The target is the outer membrane lipoprotein chaperone LolA from Pseudoalteromonas.

Its sequence: MKKLVLALSMISIFGAVHVQAKPEDVASLKAKLSEMKTYSAQFVQTVDDEQGTRVMEGKGKLLLESPLKMRWEQQEPDETLFVSNGKQGFYFDSFAEQVTVMDSAKLVEQTPFVLLTSTQSESWLRYDVTKEKSTYVITPITQGDSQVERLVVAFDDTGILKSVVLTDVSGQRSTYDFFEVKTNLTIPQSNFNFTIPEGVFVDDQTPSE

Our starting minibinder: SQKEEARRVISRKPREFQPFLARQRAARRAERGDDDDDDDAIIDMMLIFIFLTFLNYKMYELYKKLRARE

Predicted structure:
Amino acid sequence: MKKLVLALSMISIFGAVHVQAKPEDVASLKAKLSEMKTYSAQFVQTVDDEQGTRVMEGKGKLLLESPLKMRWEQQEPDETLFVSNGKQGFYFDSFAEQVTVMDSAKLVEQTPFVLLTSTQSESWLRYDVTKEKSTYVITPITQGDSQVERLVVAFDDTGILKSVVLTDVSGQRSTYDFFEVKTNLTIPQSNFNFTIPEGVFVDDQTPSE
Amino acid sequence: SQKEEARRVISRKPREFQPFLARQRAARRAERGDDDDDDDAIIDMMLIFIFLTFLNYKMYELYKKLRARE
């Protein structure tokens, strides 16, 4: 009888330890991101397969302005453009000659990591966030709910975002390396406006309200 | 045609997340309080960036297949 009681007590203690997440690492990541009101960079993209073989290289430009303003120009291998003006996002694919219109606030909700925007301590228990030096590793605990296995966000010694690495569930790794970075400079607002070209197909996925 | 195939892939990708996103929105709504003053706008844009990387890579895979047919 005494041995069984002791075993149950030890199991309870270990269970309580495993429930703790790392809220300080989430808060640290949010703090670094909140230091930037604007962000301007060029990027190189690489994709490696599960075996480490390079399968794609690309490049482009990224402009961000709080809140919800974004310009993402993919220049190689195929030309695409995404622009958010703070209300609507426009995804333009040159080959398809299509613009897809999306609600910018709803796009945040479409990501596998949307619960990171919550202040509730219990909500991000679905993610393991760890920090090593200036690098953050983010993994969803419930693997069946996400096409993303791992997200790595890295900052330089001055706190500026320098890279993002995304690993999908197939083991493919997409790396974005940012260079010529400028933060907290004024970005001309015309960069966040998009005019739908004549003759393109428009797929409007915004709510009708 | 190759354009129509590309358009179907682009349009389907956002809709393929709809059942997942509906569950996520319900959970997020239940967890938000009235006094939540979270305005981390850059993290929201990072999340949009992450979502769009899936679409961009899916389009690359398609265009690689289409070029191989020619």

Every structure and binding effect here is a computational prediction, not something measured at the bench.

We begin with I10V+K13Q+F49Q. The binder's I10 rests against target Y91 and D93, K13 has no steady partner, and F49 sits among target M70, W72 and Y176. Given these swaps, the model expects weaker binding. It cannot place the variant reliably. Polar glutamine may suit F49's greasy surroundings poorly, though three swaps share the blame.

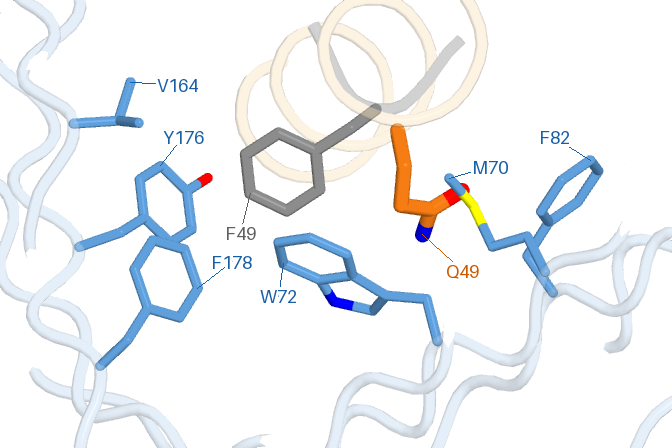
F49Q near target M70, W72 and Y176, with the old side chain gray, the new one orange and target residues blue. In every panel, a dashed line is a polar contact in that particular model; the text follows the consensus of the predictions, so the two can differ.

Next comes I43D+L47F+Y57H. In the binder's second helix, I43 touches target L33, L47 meets T111 and F113, and Y57 lies against V47 and M56 while hydrogen-bonding to Q172. If these swaps were made, binding would probably be compromised. No dependable pose emerges. Putting a charge beside a target leucine is one plausible cost.

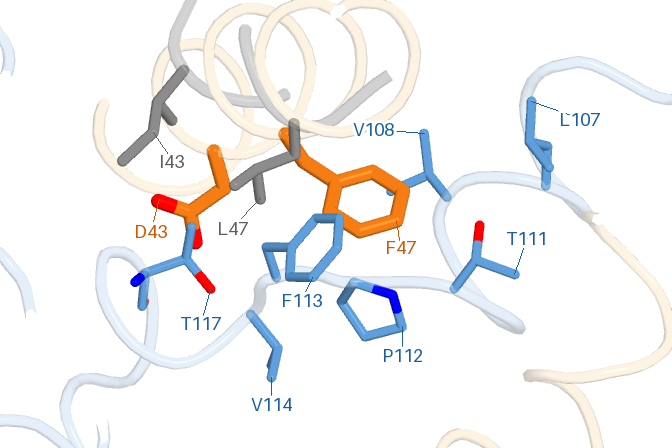
L47F and I43D, with target V108, T111 and F113.

Now F54L, also in the second helix, where the phenylalanine leans on target Q147 and V148. The prediction is a large improvement over the start, so this becomes our working design. Leucine only grazes target Q147 and L166, while binder I43 picks up target W124 and a few contacts elsewhere vanish. Perhaps the smaller side chain lets the helix settle more comfortably.

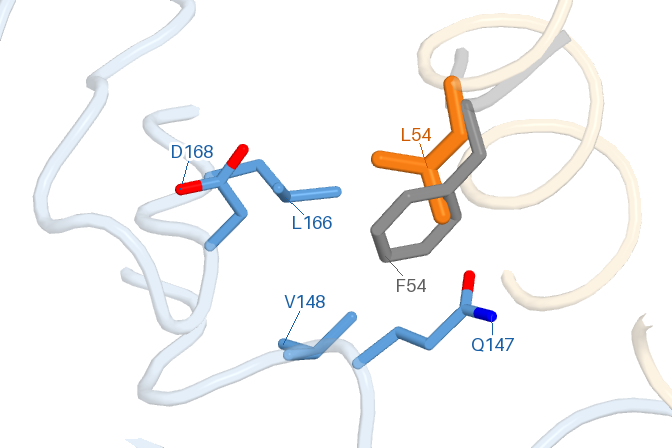
F54L, with target Q147, V148 and L166.

On that background, take A6L+I43S+F49Y. Binder A6 brushes target F95 and A96, I43 touches W124, and F49 nestles against W72, V164 and Y176. I'd call this a predicted loser for binding, by a wide margin. The pose is uncertain, but two hydrophobic contact residues have become more polar, which may matter.

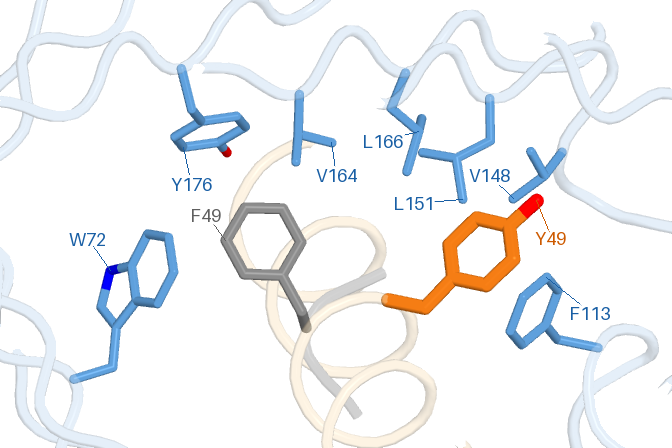
F49Y, with target W72, V164 and Y176.

In I48F+T53L, the binder's isoleucine starts against target M70 and F82, and its threonine hydrogen-bonds to target Y176. At a quick pass, the pair is predicted to hurt binding badly. Without a trustworthy pose, I can only suggest crowding from the larger side chains, or loss of the threonine's hydroxyl.

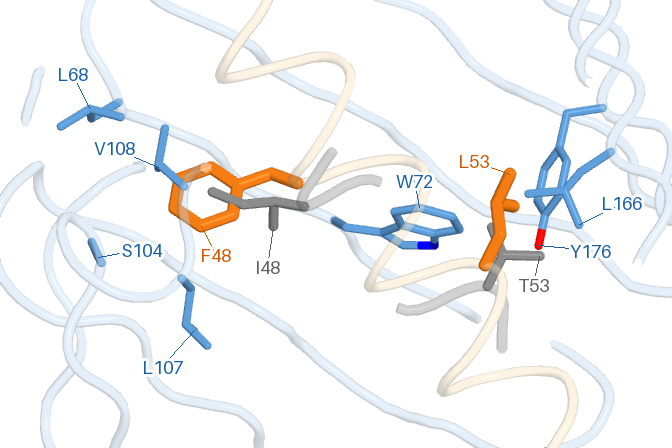
I48F and T53L, with target W72, L107 and Y176.

N56H replaces a second-helix asparagine that hydrogen-bonds to target T80 and Y91. The computed effect on binding is strongly detrimental. Histidine instead contacts target W72, Q74 and P77, bonding to the P77 backbone, and the binder shifts, losing its hold on target W124 and V164. The ring probably cannot fit where the compact amide does.

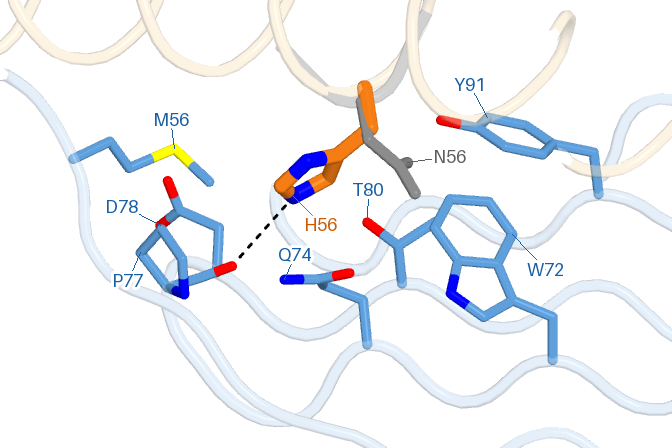
N56H, with target W72, P77, T80 and Y91.

Over in the first helix, A27G changes an alanine with no steady target contact. Given this swap, the model expects greatly diminished binding, and it finds no convincing pose. Contacts don't explain that; glycine's flexibility may destabilize the helix.

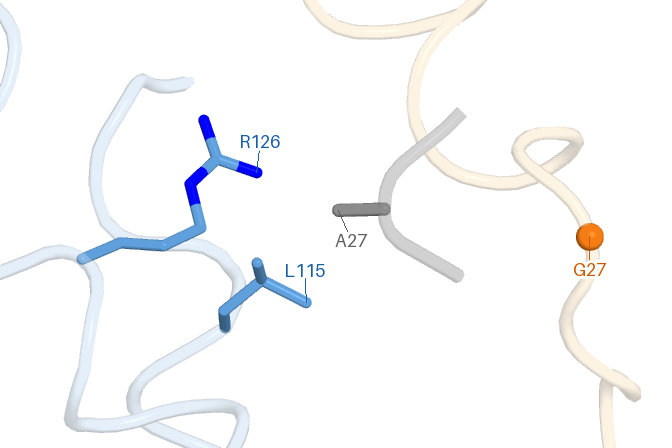
A27G laid onto the earlier design's pose, with target L115 and R126.

E31R reverses a first-helix charge that sits near the target's likewise negative E122. If it were made, binding would probably be about the same. Arginine does form a salt bridge with E122, but solvent may screen the interaction. We keep the glutamate.

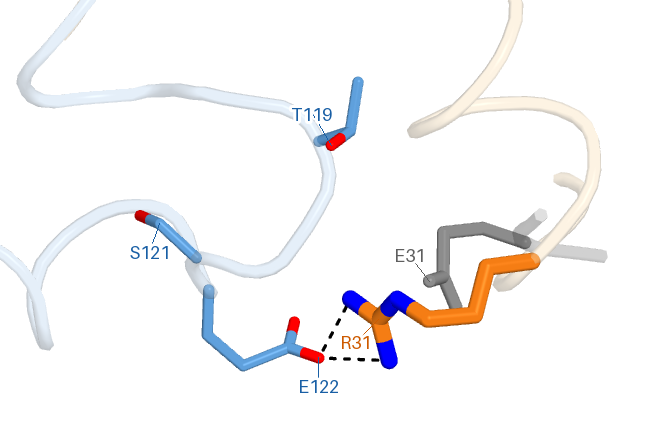
E31R, with the old binder laid onto the new pose and target T119, S121 and E122 drawn.

Consider F20L+T53F. Binder F20 skims target D145, and T53 has its hydrogen bond to target Y176. Against the working design, the prediction is a steep regression, with no reliable placement. Both replacements of T53 are larger and lack a hydroxyl, which hints at a need for something small and polar, though neither comes alone.

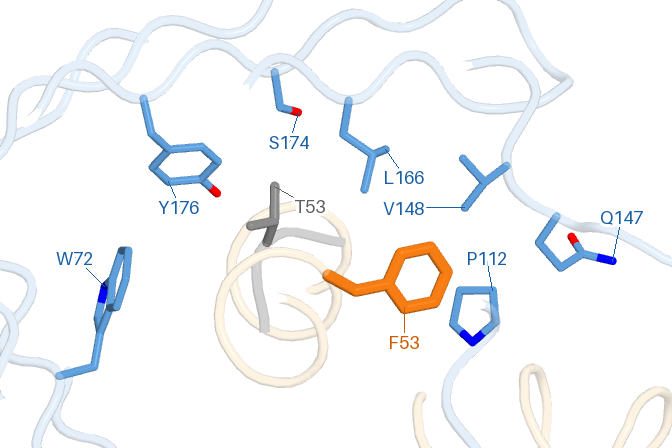
T53F, with target W72, L166 and Y176.

I10V+I48V trims two binder isoleucines, the first against target Y91 and D93, the second against M70 and F82. I'd call it a heavy loser for predicted binding. The pose moves. V10 keeps its partners and adds target Q98, while V48 gives up target F82 and touches L107 and V108. Position 48 may need a close size match, since variants with larger and smaller residues there both suffer.

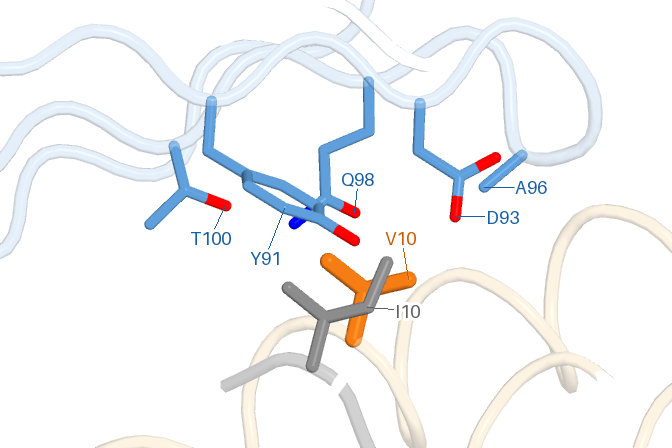
I10V, with target Y91, D93 and Q98.

With D40F+F49Y, we change binder D40, which has no steady partner, and F49, beside target W72, V164 and Y176. At first glance the model has this hurting binding severely. In a shifted pose, F40 meets target P67, L68 and V108. Y49 leaves target V164 and Y176, contacting W72 and F82 and hydrogen-bonding to Q74. Its hydroxyl may draw the ring out of its hydrophobic seat, although F40 could also drive the move.

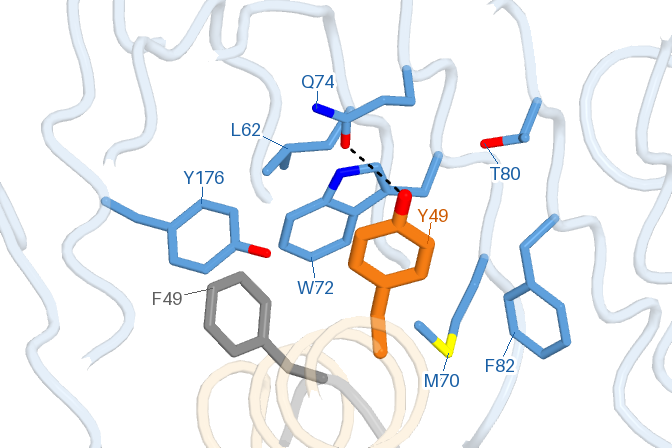
F49Y, with target W72, Q74, F82 and Y176.

Now for Q24E+M46I. Binder Q24 makes only glancing contact with target R126, as M46 does with L33 and L151. The predicted effect on binding is favorable, and both swaps join the working design. The pose adjusts, and E24 forms a salt bridge with target R126 and a hydrogen bond to Y127. I46 still touches lightly, now also at target W124, and binder D39 reaches target K30. The charge pairing is an appealing explanation, but we cannot separate the swaps.

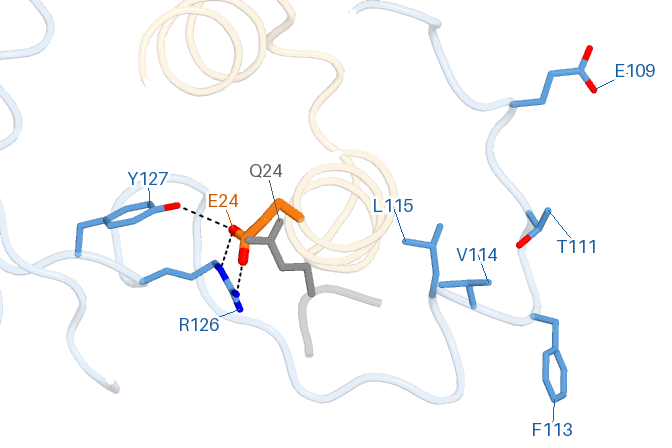
Q24E, with target R126 and Y127.

Then I43F+Y63K. Binder I43 rests on target S123 and W124; Y63 lies against D78, D93 and F95, hydrogen-bonding to D93. Given this pair, the model expects poorer binding. F43 adds target L116 and Y127, and K63 forms a salt bridge with target D93. But the binder shifts, and its first helix loses target T100, M102 and Q205, which may outweigh those gains.

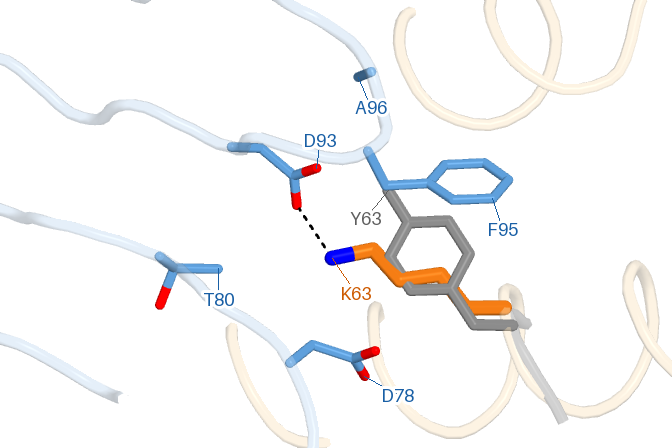
Y63K, with target D78, D93 and F95.

In R29K+N56H, the binder's arginine just grazes target V108, and its asparagine bonds to target T80 and Y91. If both were swapped, binding would probably suffer. K29 contacts target E109, while H56 again sits by target W72, Q74 and P77, now bonding to the P77 and D78 backbones. The pose shifts, consistent with the poor fit suggested by histidine alone.

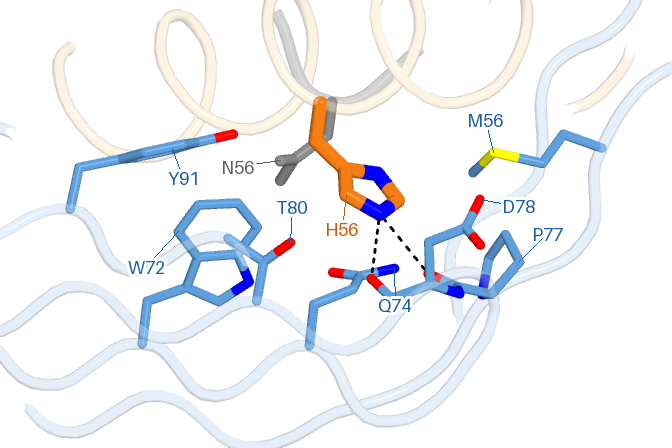
N56H, with target Q74, P77, D78 and Y91.

Turn to P14F+Y57V+E61Y. Binder P14 touches target T100 and M102. Y57 contacts target V47, V55 and M56 and hydrogen-bonds to Q172, while E61 has no steady partner. The prediction is an improvement on the working design, and all three swaps stay. F14 adds target Y91, V57 keeps only target V47, and Y61 takes over the bond to Q172. Binder N56 also gains a bond to target Q45. Replacing proline may steady the first helix, and the tyrosine's job seems to move one turn along the second, but the credit is shared.

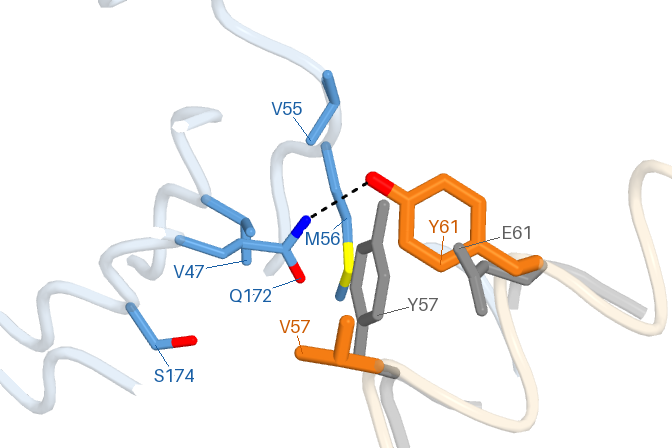
Y57V and E61Y, with target V47, M56 and Q172.

That gives the best design overall, carrying P14F+Q24E+M46I+F54L+Y57V+E61Y. It has a confidently modelled interface and is predicted to bind far better than the start.

Its sequence: SQKEEARRVISRKFREFQPFLARERAARRAERGDDDDDDDAIIDMILIFIFLTLLNVKMYYLYKKLRARE

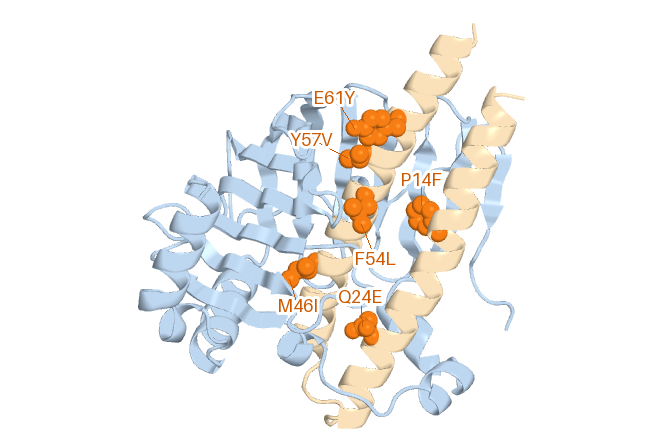
The final complex, with the target pale blue, the binder pale orange and side chains that differ from the start as orange spheres.

So what does this target want? The predictions favor a hydrophobic second helix with carefully sized side chains: binder I43 on target W124, I48 and L52 against F82, F49 among W72, V164 and Y176, and I50 by L151 and L166. At binder position 54, leucine over phenylalanine is the clearest single gain. Small polar residues belong within that stretch, with binder T53 bonding to target Y176 and N56 to Q45, and farther along the favored tyrosines at 61 and 63 bond to target Q172 and D93.

On the first helix, the predictions favor hydrophobic residues at 10 and 14 against target Y91, and an acid at 24 facing target R126, though these come from combined swaps.

They argue against histidine at binder position 56 and glycine at 27 and, less directly, against added polarity at 43 or 49, bulk at 53 and resizing 48. And a new salt bridge, as position 31 shows, need not improve predicted binding.